The target was the chromosome segregation and condensation protein ScpB from Roseobacteraceae, possibly a single domain of it.

Target sequence: MAKDRSDPELDRELADLPPELRWREWMRRIEAVLFASAAPVPRDDLARVVGQGVSIDLLVEDLSADLERRAFEIAQVAGGWIFRTLPAYAPAIRAAADVGNQLLDLSEFDVAVLAAIAYHQPITRDGLKDIFGKEISRDLIGRLHARDLIGTVSLST

Starting binder: MEEEVIEINLEAFDLEELIEGAYELFEEIEAAIGEEESEELYKEIEDLEKELEHLRKNGGDKKEFIALLLQILLVYPKLLALYNIYIASKRNQ

A model of the two together, with the target as the first chain:
């Protein structure tokens, strides 16, 4: 069938622009492509919107410098480049989105303790100490209990 | 009192929401892990979703749902560890 909605006549070279303006326009194209993408953008995809033989690495470096004071940055990952919010703002994003399933605020160790409880229940704090080789803090148990994830049951003998 | 025992409050867990959250965490870290690891992790989450659907459809008992919760709890530390490594790598720039 006819090729999809790709743009067949993009002027990649921008030969009509002075070199400085050409470079800035290429940076803007990369920015737009990264902004529009939900997934990492491969080098070959970025190369299609700029001049032949132009260093993607240098363009991204200069674009990254433009983003120095923003709340997001360009990260290079497997599969290409992507915009990511700075780690310092993850708490704000979670608060704004009210993203909080029952486990997201817990540490890896907190969740491991929950798993041990699920597997071994009914279990005492001494039983947990035996499993982990150290005393499980009252703060940890309190966090799980405050979230209603665990309960205590008195044994009747 | 050492005779007090601790147990999971199954009714407090929204298993559908937990599986959805696992998918959401996966999407955030997917770009940072290799393709093979990504496919394996996605399949683990997908298998949990299928098992939950099966238990809901066929009327699973409490013991079966606790076993599923355990499987979910075993996947979450892996997701959280990868997420923390990803965030830490950004801080080392």
């Amino acid at each position: 069938m006819a090729k999809d909605r790709s743009d067949p006549e993009l002027d990649r070279e921008l030969a009509d622009l002075p070199p400085e303006l050409r470079w800035r326009e290429w940076m803007r194209r990369i920015e737009a492509v990264l902004f529009a993408s939900a997934a990492p953008v491969p080098r070959d995809d970025l190369a299609r919107v700029v001049g032949q033989g132009v260093s993607i690495d240098l363009l991204v470096e200069d674009l990254s410098a433009d983003l120095e004071r923003r709340a997001f940055e360009i990260a290079q990952v497997a599969g290409g480049w992507i915009f990511r919010t700075l780690p310092a703002y993850a708490p704000a994003i979670r608060a704004a989105a009210d993203v909080g399933n029952q486990l997201l605020d817990l540490s890896e160790f907190d969740v491991a303790v929950l798993a041990a409880i699920a597997y071994h229940q009914p279990i005492t704090r001494d039983g947990l100490k035996d499993i982990f080789g150290k005393e499980i803090s009252r703060d940890l148990i309190g966090r799980l209990h405050a979230r209603d994830l665990i309960g205590t049951v008195s044994l009747s003998t | 009192m050492e005779e007090e025992v601790i147990e999971i409050n199954l009714e407090a867990f929204d298993l559908e929401e937990l599986i959805e959250g696992a998918y959401e965490l996966f999407e955030e870290i997917e770009a940072a892990i290799g393709e093979e690891e990504s496919e394996e992790l996605y399949k683990e989450i997908e298998d949990l979703e299928k098992e939950l659907e099966h238990l809901r459809k066929n009327g699973g008992d409490k013991k079966e749902f606790i076993a599923l919760l355990l499987q979910i709890l075993l996947v979450y530390p892996k997701l959280l560890a990868l997420y923390n490594i990803y965030i830490a790598s950004k801080r080392n720039q």

Nothing was measured in a lab, so every structure and effect here is a computed prediction.

## Mutant 1: P77V

P77, in the binder's third helix, lay against target V111. The predicted change in binding for P77V was an increase, and the mutant became the incumbent. Valine reached both target V111 and A112, and binder L80 settled against target E108. Replacing proline probably eased helical strain while covering more nonpolar surface.

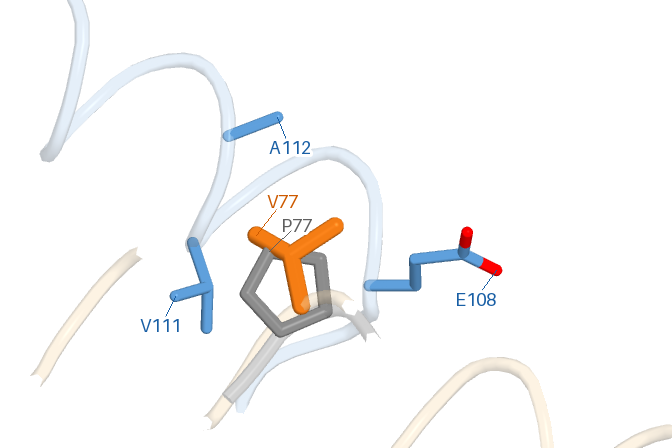
P77V near target E108, V111 and A112, with the old side chain gray, the new one orange and target residues blue. Only one of the repeated predictions is pictured each time, with dashes for its possible hydrogen bonds; some don't hold up in repeat predictions, and the text doesn't count them.

## Mutant 2: D14N

The backbone of binder loop residue D14 hydrogen-bonded to target Q102. D14N registered as probably neutral for predicted affinity and was not kept. Asparagine preserved that bond, which presumably did not need the charge.

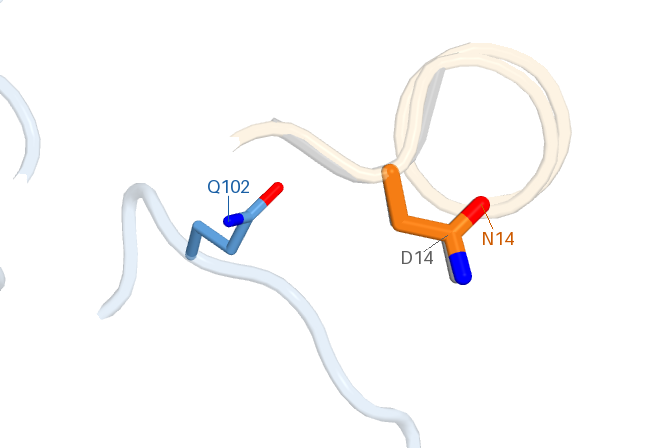
D14N beside target Q102.

## Mutant 3: E3K + E27M + Y76F

Binder strand residue E3 paired its backbone with target L155, E27 in the first helix had no steady contact, and Y76 in the third touched target L103. Predicted binding held, and the incumbent stayed. K3 kept the pairing and added target T157, M27 made no lasting contact, and F76 still met L103. The tyrosine hydroxyl seemed dispensable at this stage.

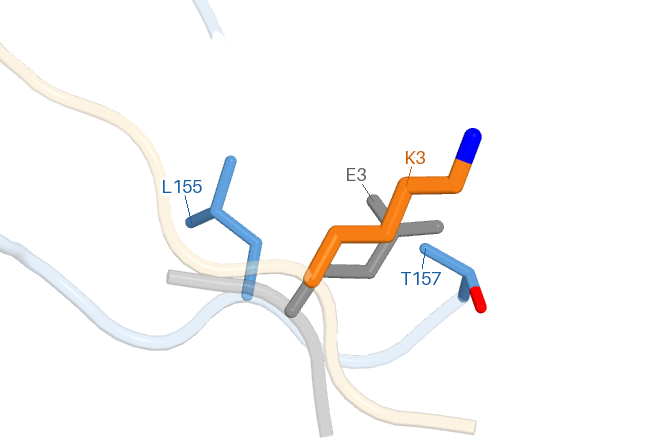
E3K with target L155 and T157.

## Mutant 4: Y23F + L74V + L80K

Y23, in the binder's first helix, had no stable contact. In the third, L74 grazed target A115 and L80 rested on target E108. The combination was predicted to be a large setback and was dropped. F23 and V74 had no steady partners, while K80 turned to target L104 and hydrogen-bonded to its backbone and that of L106. The binder's loop lost its bonds to target Q102 and its contact with L114. Lysine may have displaced the interface, but it was not tested alone.

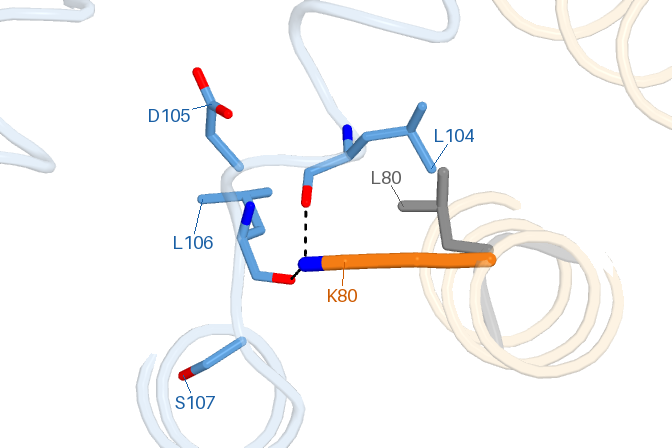
L80K with target L104, D105, L106 and S107.

## Mutant 5: Y76I

Binder Y76 leaned on target L103. With Y76I, the binder was expected to bind far less strongly, so tyrosine stayed. Isoleucine still touched L103, but binder A12 lost its backbone bond to target Q102 and gained contact with L149. These small shifts did not explain so large a loss. Since phenylalanine had been tolerated, the site may need an aromatic ring.

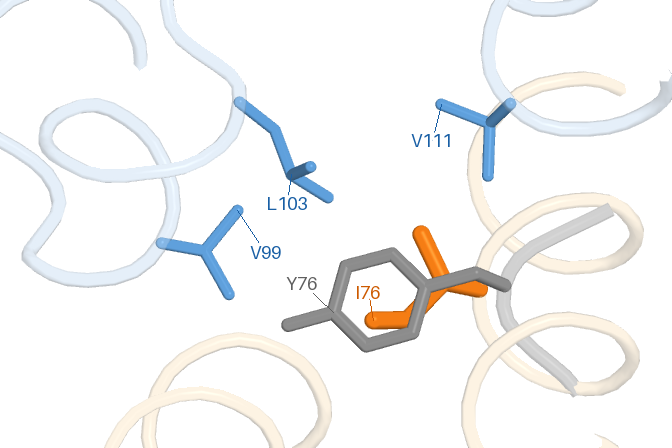
Y76I among target V99, L103 and V111.

## Mutant 6: E2M + V5Y + L70F + L74I

In the binder's strand, E2 brushed target S154 and S156, while V5 touched target P122 and L155 and paired with V153. In the third helix, L70 covered target A115, A118 and Y119, and L74 skimmed A115. The computed effect was stronger binding, and all four substitutions entered the incumbent.

M2 lay along target S154 to S156, Y5 added target I123 and T124, and binder M1 formed backbone bonds with target T157. F70 retained target A115 and Y119, and I74 remained marginal. Broader packing around the strand was a plausible cause, though no substitution was isolated.

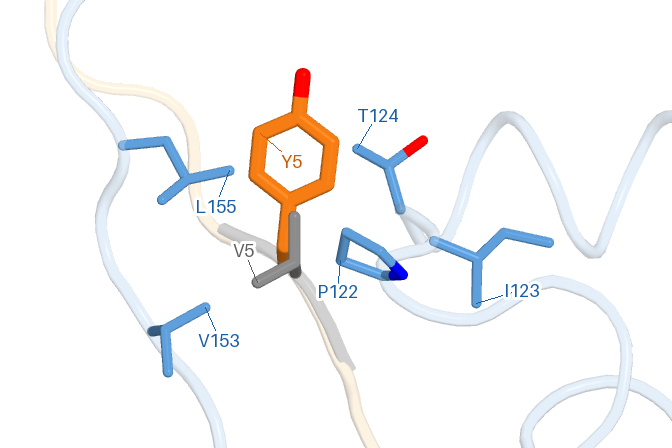
V5Y with target P122, I123, T124, V153 and L155.

## Mutant 7: L18E

L18, in the binder's first helix, made only glancing contact with target L103. The prediction for L18E indicated little change in affinity, and it was not adopted. Glutamate hydrogen-bonded to target N101 and the backbone of Q102 and L103, but binder F13 lost target L114. That loss, or the cost of stripping water from a carboxylate, may have offset the new bonds.

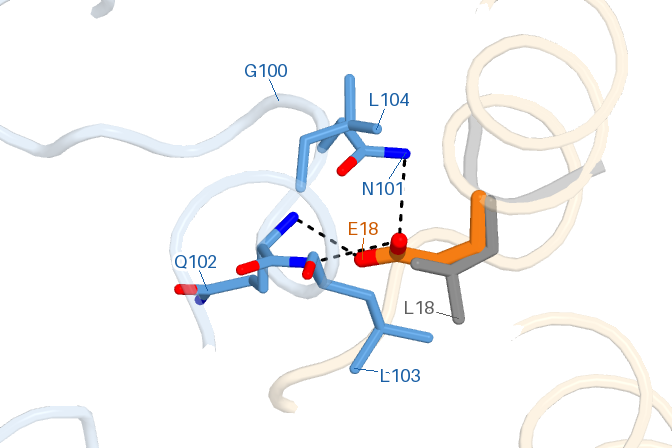
L18E along target residues G100 to L104.

## Mutant 8: I8W + E27I + E28W

Binder strand residue I8 nestled against target L114, I117, A118 and Q121, with a backbone bond to Q121. E27 and E28 in the first helix had no steady partners. Modelled binding worsened sharply, and the mutant was discarded. The binder could not be placed reliably. Tryptophan may have overfilled the site at position 8, although the other substitutions could have contributed.

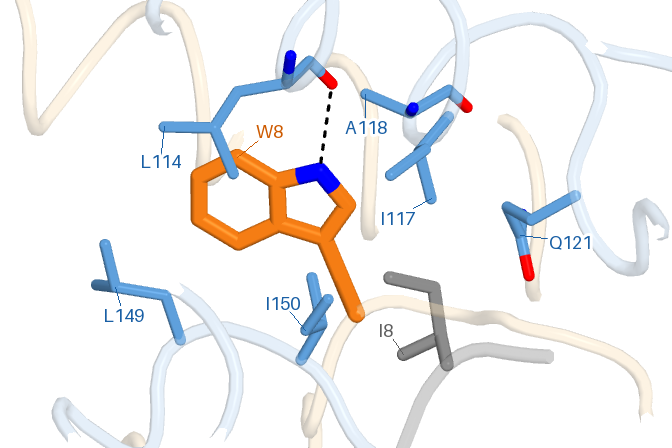
I8W with target L114, I117, A118, Q121, L149 and I150.

## Mutant 9: E4A + E24R + E27R + L73E

Binder strand residue E4 touched target T152, first-helix E24 and E27 had no stable contacts, and third-helix L73 sat on target V111, L114 and A115. This set was likely a major step back in predicted binding and was rejected.

The pose shifted, and the binder's N-terminus lost target S154 and T157. A4 only grazed target I123 and T124, R24 bonded to the target G100 backbone, and R27 stayed free. E73 kept leucine's neighbours and bonded to the target A115 backbone. Placing a charge on that nonpolar patch was a likely, though unisolated, penalty.

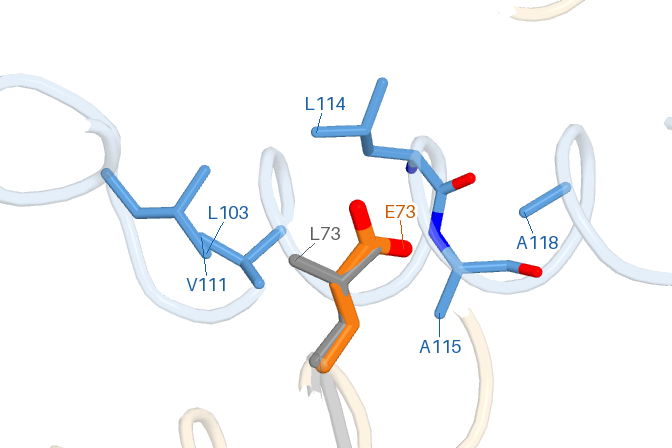
L73E with target L103, V111, L114, A115 and A118.

## Mutant 10: F13Y + E28D + L73Y

Binder loop residue F13 contacted target L114 and L149, E28 had no steady partner, and L73 occupied the target patch at V111, L114 and A115. The calculation gave a steep decrease in binding, and the incumbent stood. No trustworthy pose emerged. Either tyrosine could have brought unwelcome bulk or polarity to a nonpolar site.

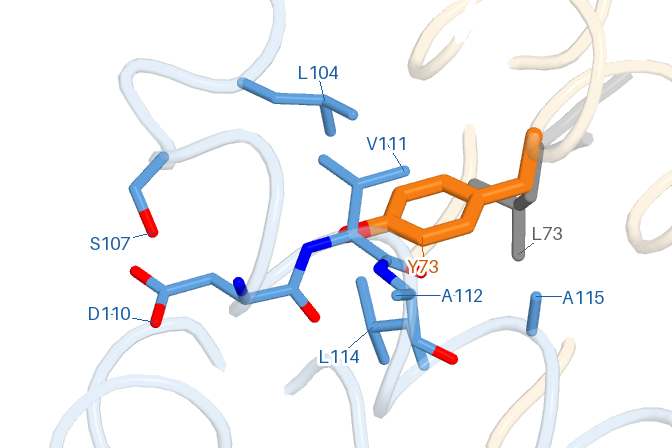
L73Y, laid onto the incumbent's pose, with target residues including V111, L114 and A115.

## Mutant 11: L18E + K62R + A81S

Binder L18 skimmed target L103. In the third helix, K62 had no lasting contact and A81 brushed target E108. The prediction signalled an affinity gain, making this the incumbent.

E18 again bonded to target N101, Q102 and L103, and S81 stayed peripheral. R62 formed a salt bridge with target E73, bonded to the T85 backbone and lay against P87 and R84, despite R84's like charge. Binder D14 also reached target R94. Because L18E alone had been neutral, arginine's new contacts were a plausible source of the gain, but A81S or a joint effect could not be excluded.

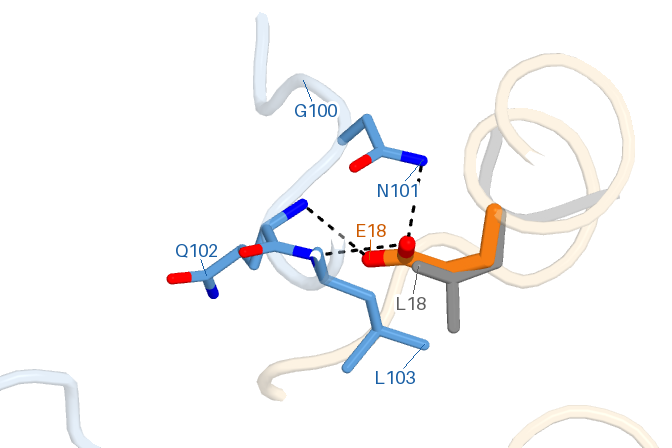
L18E with target G100, N101, Q102 and L103.

## Mutant 12: L15D

L15, in the binder's first helix, had no consistent target contact. Predicted binding with L15D fell drastically, and leucine was retained. The complex had no dependable pose, and interface contacts offered no explanation. Leucine may help support the binder's own fold.

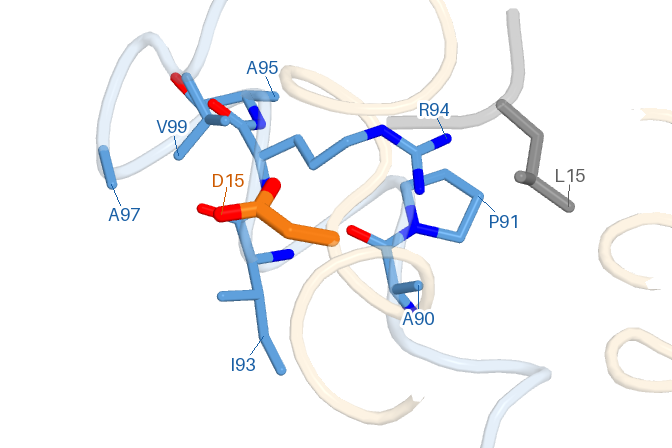
L15D, laid onto the incumbent's pose, near target residues including P91, I93 and R94.

## Mutant 13: I6M + E18R + I72V

Binder strand residue I6 touched target I117, I123, I150 and T152 and paired with I123. E18 bonded to target N101, Q102 and L103, and third-helix I72 grazed L103. The mutant was a predicted setback and was not kept.

M6 extended to target T124, R125, L128 and I141, while V72 lost contact. R18 traded glutamate's hydrogen bonds for one to the target G100 backbone, and binder E17 and Y76 lost their bonds to target N101. Disrupting that network may have outweighed any extra packing.

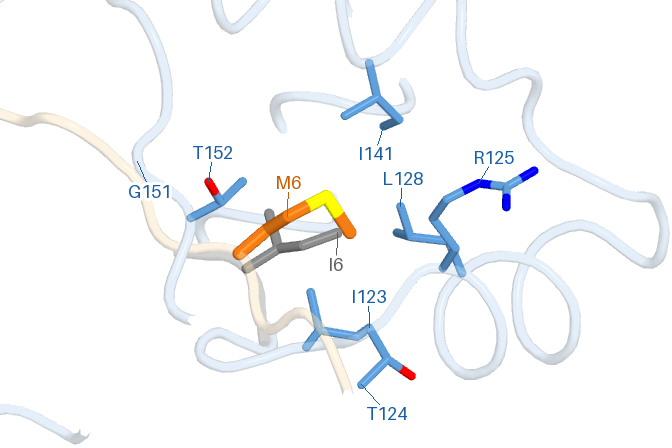
I6M with target residues including I123, R125, L128 and I141.

## Mutant 14: I6M + L15D + E17H + F70M

Binder I6 held the same site, and L15 had no steady partner. First-helix E17 lay on target G100 and N101, and F70 covered target A115, A118 and Y119. The edited binder was expected to bind less strongly, leaving the incumbent in place.

M6 again reached further, D15 brushed target R94, H17 kept only its backbone bond to target N101, and M70 lost target A115. L15D was an obvious suspect, yet the loss was smaller than with L15D alone, suggesting that the effects did not simply add.

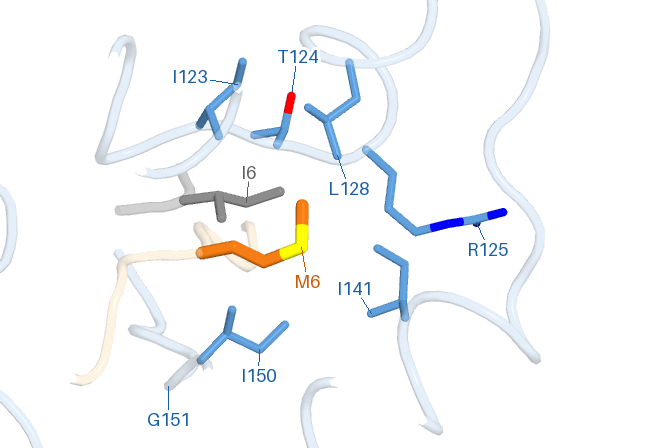
I6M among target residues including T124, L128, I141 and I150.

## Mutant 15: E4D

Binder E4 formed a salt bridge with target R138 and both touched and hydrogen-bonded to target S154. The computed change in binding was negligible, and E4 stayed. The shorter aspartate kept the S154 bond but lost the bridge, and binder M1 lost its backbone pairing with target T157. Both interactions apparently mattered little.

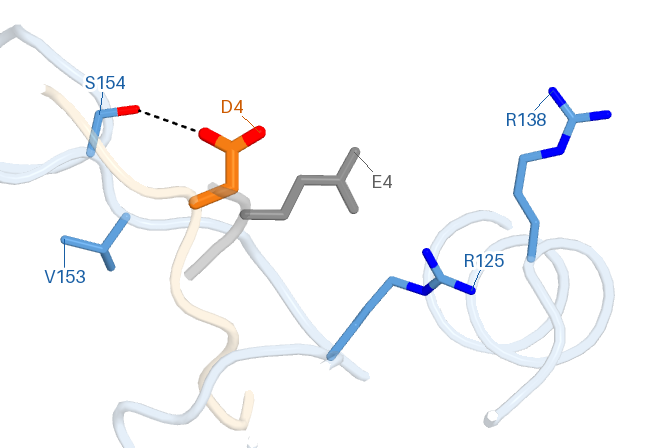
E4D with target R125, R138, V153 and S154.

## The resulting design

Mutant 11 was best overall, with a confidently modelled interface and far better predicted binding than the start. It carried E2M + V5Y + L18E + K62R + L70F + L74I + P77V + A81S.

Final binder: MMEEYIEINLEAFDLEEEIEGAYELFEEIEAAIGEEESEELYKEIEDLEKELEHLRKNGGDRKEFIALLFQILIVYVKLLSLYNIYIASKRNQ

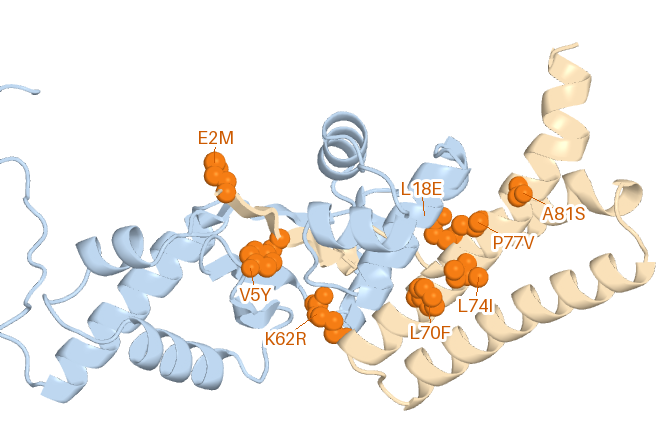
The final complex, with the target pale blue, the binder pale orange and side chains changed from the start as orange spheres.

## What the target wanted

The predictions favored an N-terminal binder strand pairing with target I123 and the stretch from L149 to T157. Isoleucines at binder positions 6 and 8 suited the nonpolar surface around target I117, and M2 and Y5 arrived with broader packing. Positions 3 and 4 tolerated E3K and E4D.

On the binder's third helix, they favored nonpolar F70, L73, V77 and L80 against the target helix from E108 to Y119, with an aromatic ring at 76 beside target L103. The best design added polar contacts through E18 at target N101 to L103 and R62 at target E73, though E18 alone was neutral.

The clearest substitutions to avoid were proline at 77, Y76I and L15D, each predicted to be worse in a single-residue comparison. Bulk at 8, tyrosine at 13 or 73, charge at 73 or 80, methionine at 6 and arginine at 18 were also suspect, but only from combined substitutions. Additional contacts did not by themselves ensure better predicted binding.